Client: What does a small helical protein do with a tryptophan sitting on a loop of an enzyme's surface? The enzyme is histidinol-phosphatase from Bacillota, and the binder is a 74-residue minibinder.

Target sequence: METENIKTAADLKSFGEGSTIYLADYHIHPNYSIDADDYSIENYCEKALEIGLKEICFTTHFECDPQRAHLDWLVRCRGTLAPMTGNWLDSYFEEIVRAQDKYAPMGLKVKNGLEVGYDLGLEDAIARVLRYPFDFVIGSVHCVDHVAISSARESHNYFPGKQLTDVVRKYFTTLLEGVKTGLFDVVGHMDLYRRHGLKFFGTDVENAHEGLVEPVLEEMAKRNIGMEINTSSLKHGQNEFYPGKKILLLAKEFGVSVYTTGSDSHRISELGRGIKEAVLLLEDMGLKVSTFERRCSSIIE

Starting binder: MTEEEKLAIGEDLFKEVSKIIKNGNDKKKLSKLFASFAKNLSEDDFYDVMEYYLLMRIKGNPDESKEAFGFDER

Computed backbone of the complex, before any changes:
């Protein structure tokens, strides 16, 4: 009597051969980012081949908040500092096109992207640079009250004396307006306030999204704007990605259908860190990872 | 605005920023200064003035700009 209760663990295991997973890193800061180490696009491409990534997308910083011009309106271009206002995007695109041509025969797809720091009222400045033919654009909220909460130094001088709910409300209010612009393909590290907020507010940061994130997720689903799974939390000793599982489950429930995985590498040793684990997490949830070309998503099958 | 006028405003901005940095590097004062210039110029003129200012700052002291720009990771 061998009834067929037979969906077995062995059947599921045959799909889990990790060495065949198509791994893509869609959040990488080459030396154009002034907060990154001085490693070139070519250096990252060589590393990607070494560690077995199939696809990478460079997403160097673009910053345009006038109230931060004294801090972050610089890029590194051809080994030296240059103004964010200048023509450095011409060099960035030229360098990436060269990398695309060089590495495609070697089995590495190289994509051209940008990480845009969004804040209220920056839409026109952002739209101007998005005339460039990017493959992929991340929209990120890095700042609250024009203070970079992503920065250990700046957050140390900001968080003391603040109410967590006020900080997080401002964060999601800004992010919602960013999503409403329709300028971005994905939202970057959606709960970034967890990075340095944990030290100052404790574990309350883990639930601070409640009642605030849902309008953002609803708007993302409506506009087909995706969610980045950002693995840089591992660098900061945190046990969940950005966003954490609670927000990721809500995103699935609200019908967010585009997901990318990114290391947020600022040092070449960080490239690809946690990407396999992020892909497996998404697969366990019945979600697919996407790649981009010319602002159009495709599911990795 | 003429290029000479934009350059002159960029020089004035560079001098004012240098004073603020030398006298304690008050980040809120810097933020207000740049916000004031952004408010009082057209967006295109502000961007052109900023490019002149940033080029002067880079040329004058690139090592100081690392500290002043707060090169923490995002």
């Amino acid at each position: 009597m061998e009834t067929e209760n037979i969906k077995t663990a062995a059947d599921l295991k045959s799909f889990g051969e990790g060495s065949t997973i198509y791994l893509a890193d869609y959040h990488i800061h080459p030396n154009y980012s002034i907060d990154a180490d001085d490693y070139s696009i070519e250096n990252y491409c060589e590393k990607a081949l070494e560690i077995g990534l199939k696809e990478i997308c460079f997403t160097t910083h673009f910053e345009c908040d006038p109230q931060r011009a004294h801090l972050d309106w610089l890029v590194r271009c051809r080994g030296t500092l240059a103004p964010m206002t200048g023509n450095w995007l011409d060099s960035y695109f030229e360098e990436i096109v060269r990398a695309q041509d060089k590495y495609a025969p070697m089995g590495l797809k190289v994509k051209n992207g940008l990480e845009v720091g969004y804040d209220l009222g920056l839409e026109d400045a952002i739209a101007r640079v998005l005339r460039y033919p990017f493959d992929f654009v991340i929209g990120s909220v890095h700042c609250v009250d024009h203070v970079a909460i992503s920065s250990a130094r700046e957050s140390h001088n900001y968080f003391p004396g603040k109410q967590l709910t006020d900080v997080v409300r401002k964060y999601f209010t800004t992010l919602l307006e960013g999503v409403k612009t329709g300028l971005f393909d994905v939202v970057g590290h959606m709960d970034l306030y967890r990075r340095h907020g944990l030290k100052f507010f404790g574990t309350d940061v883990e639930n601070a999204h409640e009642g605030l994130v849902e309008p953002v997720l609803e708007e993302m689903a409506k506009r087909n704007i995706g969610m980045e799974i950002n693995t840089s939390s591992l660098k900061h000793g945190q046990n969940e990605f950005y966003p954490g599982k609670k927000i990721l489950l809500l995103a699935k429930e609200f019908g967010v259908s585009v997901y990318t995985t990114g290391s947020d590498s600022h040092r070449i040793s960080e490239l690809g860190r946690g990407i396999k684990e992020a892909v497996l997490l998404l697969e366990d949830m019945g979600l697919k990872v996407s790649t981009f070309e010319r602002r159009c998503s495709s599911i990795i099958e | 605005m003429t290029e000479e006028e934009k350059l002159a405003i960029g020089e004035d901005l560079f001098k004012e920023v240098s004073k603020i940095i030398k006298n304690g590097n008050d980040k809120k004062k810097l933020s207000k200064l740049f916000a004031s210039f952004a408010k009082n110029l057209s967006e295109d003129d502000f961007y052109d003035v900023m490019e002149y200012y940033l080029l002067m700052r880079i040329k004058g002291n690139p090592d100081e700009s690392k500290e002043a720009f707060g090169f923490d990771e995002r």

The tryptophan is the target's W73. What surrounds it, and how does the starting binder meet it?

Consultant: The target's P66, P83 and T85 lie close by, with H70 and the acidic D124 further along. The binder's helix 3 sets F46, Y47, M50 and L54 against W73, helix 2 covers Q67 and H70, and the C-terminal tail reaches D35 and H61. Both the structures and the verdicts on binding are computed, by scoring modelled interfaces; nothing here is measured.

Client: First mutant: A35H on helix 2 with L54G on helix 3. Claim: it and the incumbent bind about equally. True or false?

Consultant: False; it is predicted to bind far worse. In the incumbent, A35 packs on the target's Q67, and L54 on W73 and P83. The mutant gives no pose reliable enough to read. Glycine has no side chain to replace leucine's greasy contact, which may contribute, but the two swaps can't be separated.

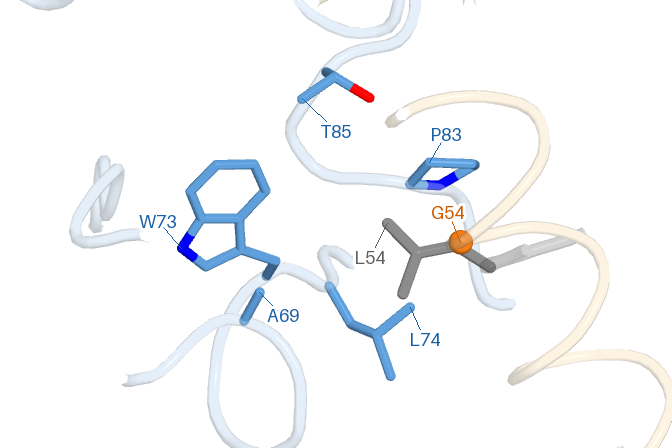
The L54G swap, old side chain gray and new one orange, with target residues A69, W73, L74, P83 and T85 in blue. Only one of the repeated predictions is pictured each time, with dashes for its possible hydrogen bonds; the description keeps to bonds found in a majority of the models.

Client: P62Q, in the loop after helix 3. Is this mutant predicted to be the better binder?

Consultant: No, it is predicted worse. P62 makes no steady contact with the target, and Q62 only grazes the target's L81. The contacts don't explain the loss.

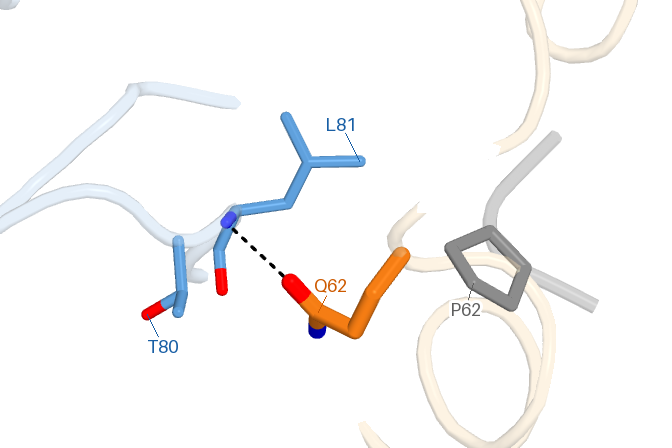
The P62Q swap, with target residues T80 and L81.

Client: F34V, in the middle of helix 2. Does it improve complementarity with the target?

Consultant: No, predicted binding worsens. F34 packs on the target's A69 and H70; V34 keeps only H70. New contacts from L54 to the target's L74 and from D72 to the backbone of A152 don't make up for it. Valine is smaller and not aromatic, so it probably fills this spot less well.

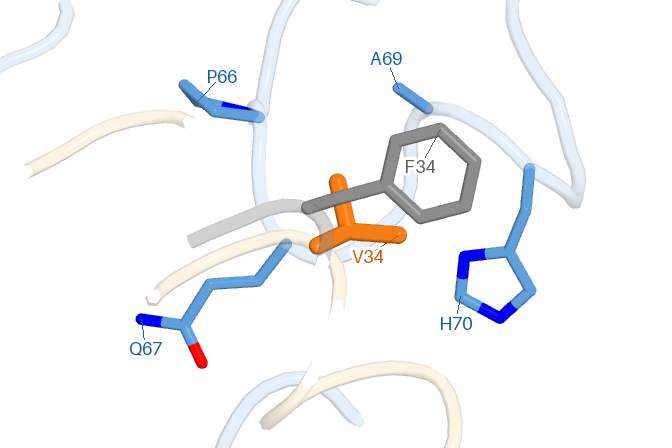
The F34V swap, with target residues P66, Q67, A69 and H70.

Client: E51F on helix 3 with E73N in the tail: good idea or bad idea?

Consultant: Bad idea; predicted binding drops sharply. E51 packs on the target's P83 and T85. E73 forms a salt bridge with K235 and touches H266, though it sits near the like-charged E270. No trustworthy pose comes back for the mutant. Neutral asparagine can't keep the salt bridge, a plausible part of the loss, but neither swap can be blamed alone.

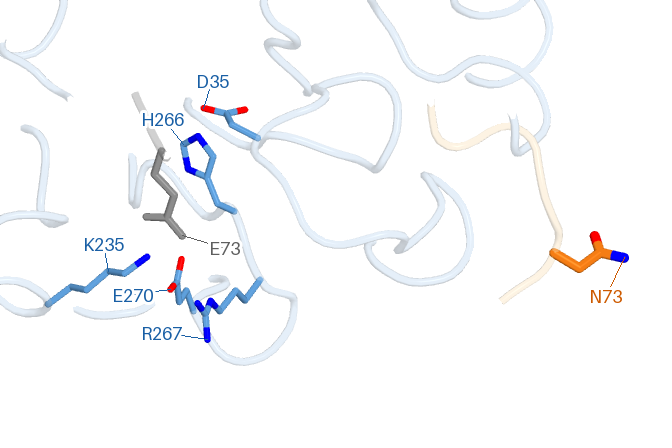
The E73N swap, the mutant laid onto the earlier design's pose, with target residues D35, K235, H266, R267 and E270.

Client: L30T, on helix 2. Does it make the binder bind better?

Consultant: No, predicted binding stays about the same. Leucine and threonine both pack on the target's H70. Around them, K27's backbone and S31 gain hydrogen bonds to H70, while D72 loses one to the backbone of R153. Threonine is smaller but still has a methyl group to offer the histidine, which may be enough.

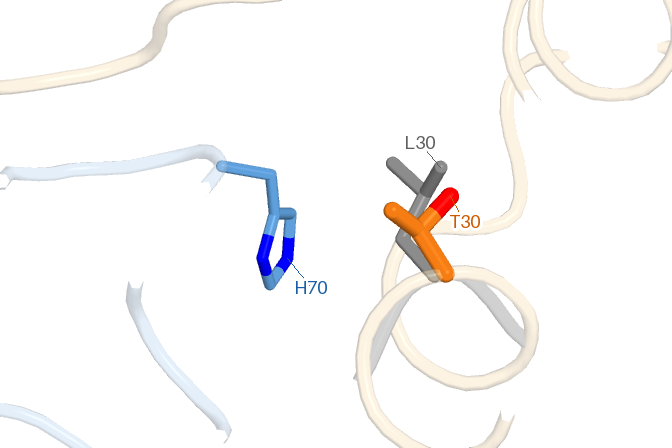
The L30T swap, with target residue H70.

Client: F46D on helix 3 with F69R in the tail. Does this mutant show enhanced affinity over the incumbent?

Consultant: No, diminished, by prediction. F46 packs on the target's P66 and W73, and F69 on L74; neither replacement holds a steady contact. S31 also loses its hydrogen bond to the backbone of Q67. Charged aspartate is a poor stand-in for an aromatic ring beside proline and tryptophan, though the pair leaves each swap's share open.

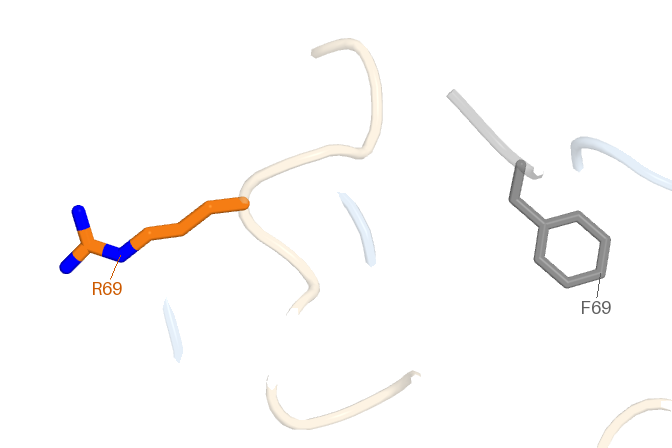
The F69R swap, the old binder laid onto the new pose, with no target residue close enough to be drawn.

Client: Y47W, on helix 3 facing the target's W73. Claim: mutant and incumbent bind about equally. True or false?

Consultant: False; the mutant is predicted to bind better and becomes the incumbent. Y47 packs on W73 and T85. W47 keeps both, adds F62 and C64, and hydrogen-bonds to the backbone of T85. Tryptophan's larger aromatic surface likely suits this patch.

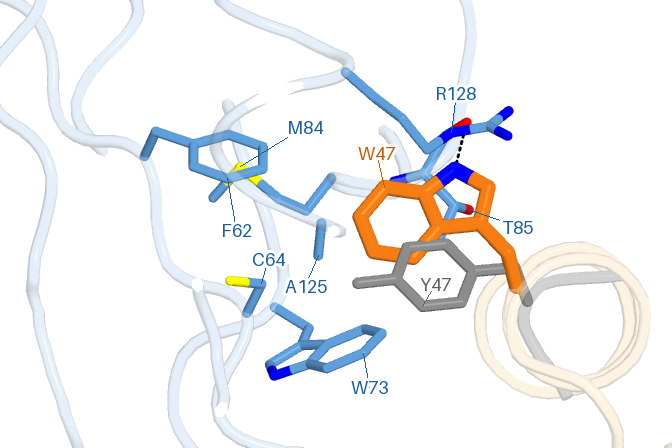
The Y47W swap, with target residues F62, C64, W73, M84, T85, A125 and R128.

Client: F34Y with A38V, both on helix 2. Is this mutant predicted to be the better binder?

Consultant: No, predicted far worse, so the Y47W design stays. Y34 keeps the target's H70 but loses A69, while V38 still packs on P66 as A38 does. S31 and A35 both lose their hold on Q67. Tyrosine's added hydroxyl may be unwelcome where a purely greasy ring sits, but the swaps are tested together.

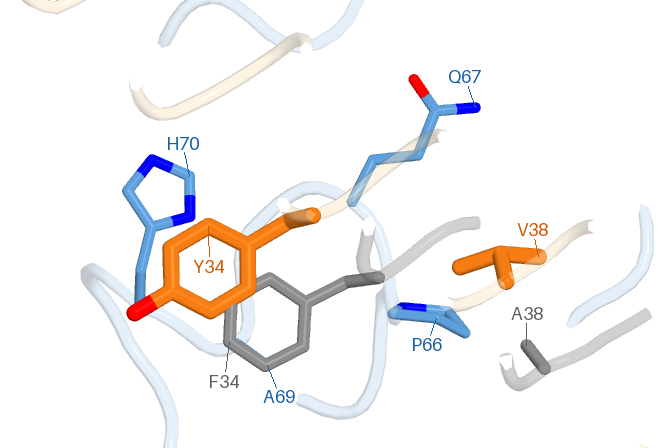
The F34Y and A38V swaps, with target residues P66, Q67, A69 and H70.

Client: L55T, on helix 3. Does it improve complementarity?

Consultant: No, predicted binding is unchanged, and the incumbent stays. L55 packs on the target's P83, and T55 only brushes it. R74 also lets go of S150. The leucine's contact seems to matter little here.

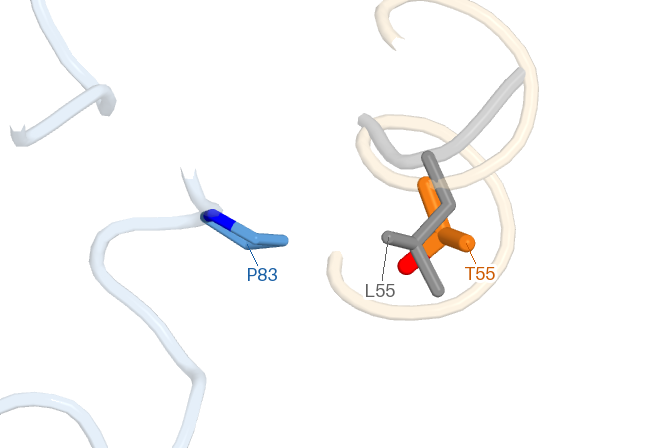
The L55T swap, with target residue P83.

Client: R74Y, at the binder's very last residue: good idea or bad idea?

Consultant: Good idea; predicted affinity rises, and this is the new incumbent. R74's backbone hydrogen-bonds to the target's D35, and its side chain packs on H61 and S150. Y74 keeps the D35 bond and H61, then adds packing on E63, R68, D72, H142 and A148, with hydrogen bonds to R68 and D72. Tyrosine pairs an aromatic ring with a polar hydroxyl, which probably suits this mix of histidines and charged residues.

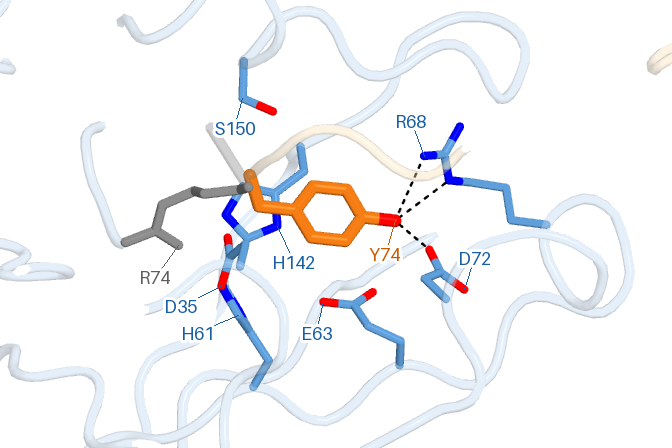
The R74Y swap, with target residues D35, H61, E63, R68, D72, H142 and S150.

Client: E43L at helix 3 with F69R in the tail. Does it make the binder bind better?

Consultant: Yes, predicted binding goes up, and the pair is carried forward. E43 has a salt bridge with the target's R128 but sits near the like-charged D124. L43 packs on D124, A125 and R128. R69 still packs on L74, as F69 does, and hydrogen-bonds to the backbone of L71. Removing the clash of like charges may help, but the gain belongs to the pair.

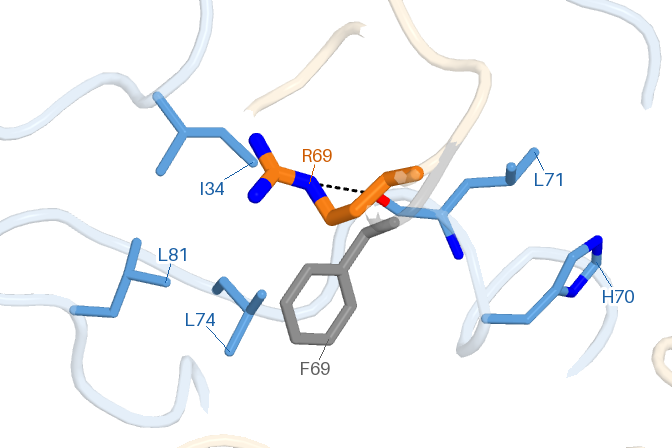
The F69R swap, with target residues I34, H70, L71, L74 and L81.

Client: A35L on helix 2 with E51D on helix 3. Does this mutant show enhanced affinity?

Consultant: No, comparable, by prediction; the incumbent stays. L35 packs on the target's Q67 just as A35 does. D51 gives up P83 but keeps T85, now with hydrogen bonds to it and to the backbone of G86. R69 loses its bond to L71. Aspartate keeps glutamate's charge on a shorter side chain, which may be why little changes.

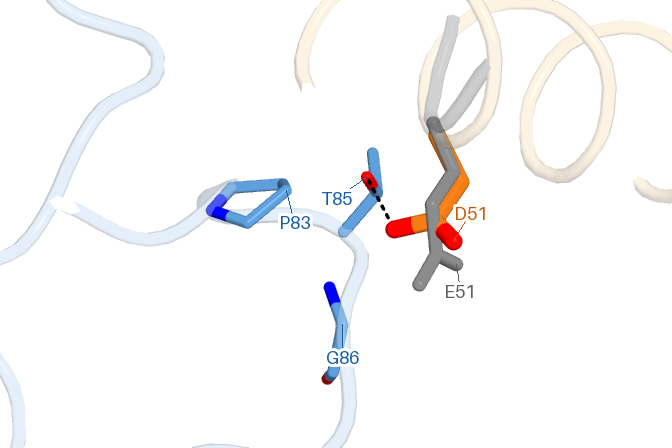
The E51D swap, with target residues P83, T85 and G86.

Client: F34Y by itself. Claim: mutant and incumbent bind about equally. True or false?

Consultant: False; it is predicted to bind far worse. Y34 still packs on the target's A69 and H70, so its own contacts don't show the problem. Elsewhere, K66 loses its bond to D35, and R69 loses L71 and L74. The extra hydroxyl remains the likeliest suspect, as it is the only change.

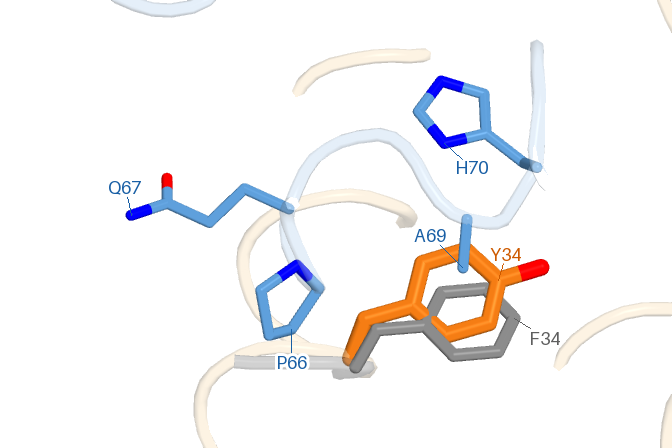
The F34Y swap, with target residues P66, Q67, A69 and H70.

Client: K27N with F34Y, both on helix 2. Is this mutant predicted to be the better binder?

Consultant: No, predicted worse; the incumbent holds. K27 merely grazes the target's H70 and L71, and N27 merely grazes Q67. Y34 moves off A69 and H70 onto P66 and Q67, and L30 loses H70. Polar tyrosine again looks like a poor substitute for phenylalanine, though K27N's part is unknown.

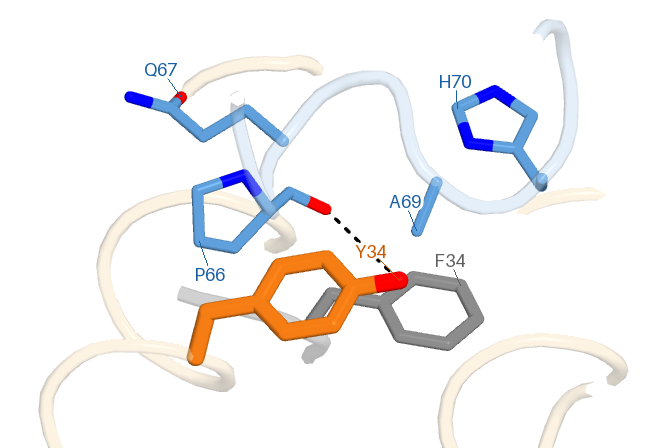
The F34Y swap made alongside K27N, with target residues P66, Q67, A69 and H70.

Client: L55T again, now on the current incumbent. Does it improve complementarity?

Consultant: No, predicted binding is unchanged. As before, packing on the target's P83 fades to a light touch. R57 gains a bond to the backbone of A69, while K66 and R69 lose theirs to D35 and L71. This edge of the helix seems to tolerate a smaller, more polar residue.

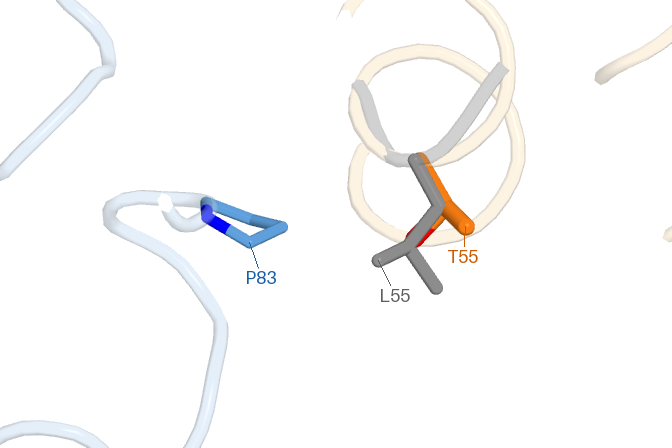
The L55T swap on the current incumbent, with target residue P83.

Client: E51D without A35L: good idea or bad idea?

Consultant: Neither, really; predicted binding holds steady, and the incumbent stays. D51 trades packing on the target's P83 for hydrogen bonds to T85 and the backbone of G86. The exchange appears to even out.

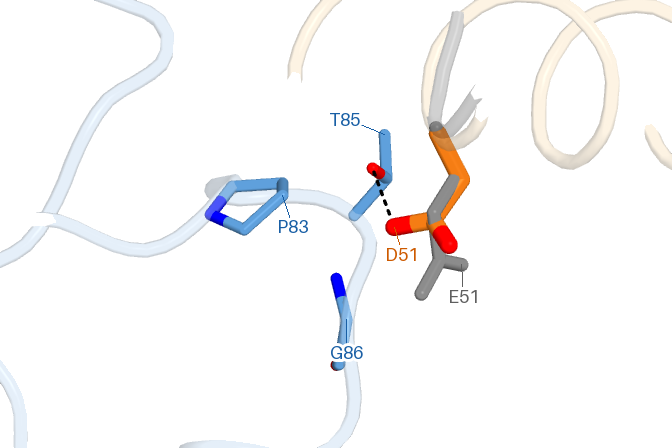
The E51D swap made alone, with target residues P83, T85 and G86.

Client: Which design stands as the overall best?

Consultant: The one carrying Y47W, R74Y, E43L and F69R, predicted to bind far better than the starting binder.

Best design: MTEEEKLAIGEDLFKEVSKIIKNGNDKKKLSKLFASFAKNLSLDDFWDVMEYYLLMRIKGNPDESKEARGFDEY

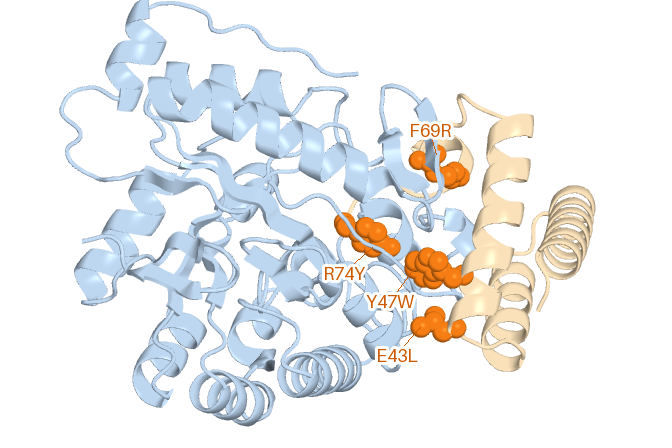
The whole final complex, target pale blue and binder pale orange, with the side chains that differ from the start as orange spheres.

Client: What does this target want from a binder?

Consultant: The predictions favor a large aromatic at binder position 47, where tryptophan covers the target's W73, T85, F62 and C64. They favor tyrosine at 74, among H61, H142, R68 and D72. At 34 they favor phenylalanine beside A69 and H70: valine and tyrosine both lose, so avoid shrinking that ring or adding a hydroxyl.

Leucine at 43 and arginine at 69 are favored as a pair. F69R also appears in a losing mutant with F46D, so its own value is unsettled; keeping a greasy residue at 46, against P66 and W73, is the cautious choice.

Positions 30, 51 and 55 have room: L30T, E51D and L55T change little. That tolerance covers only those swaps, since E51F fails alongside E73N. Keeping L54 and E73 is prudent too, though their losses come from paired swaps. P62 is best left alone, for reasons the contacts don't reveal.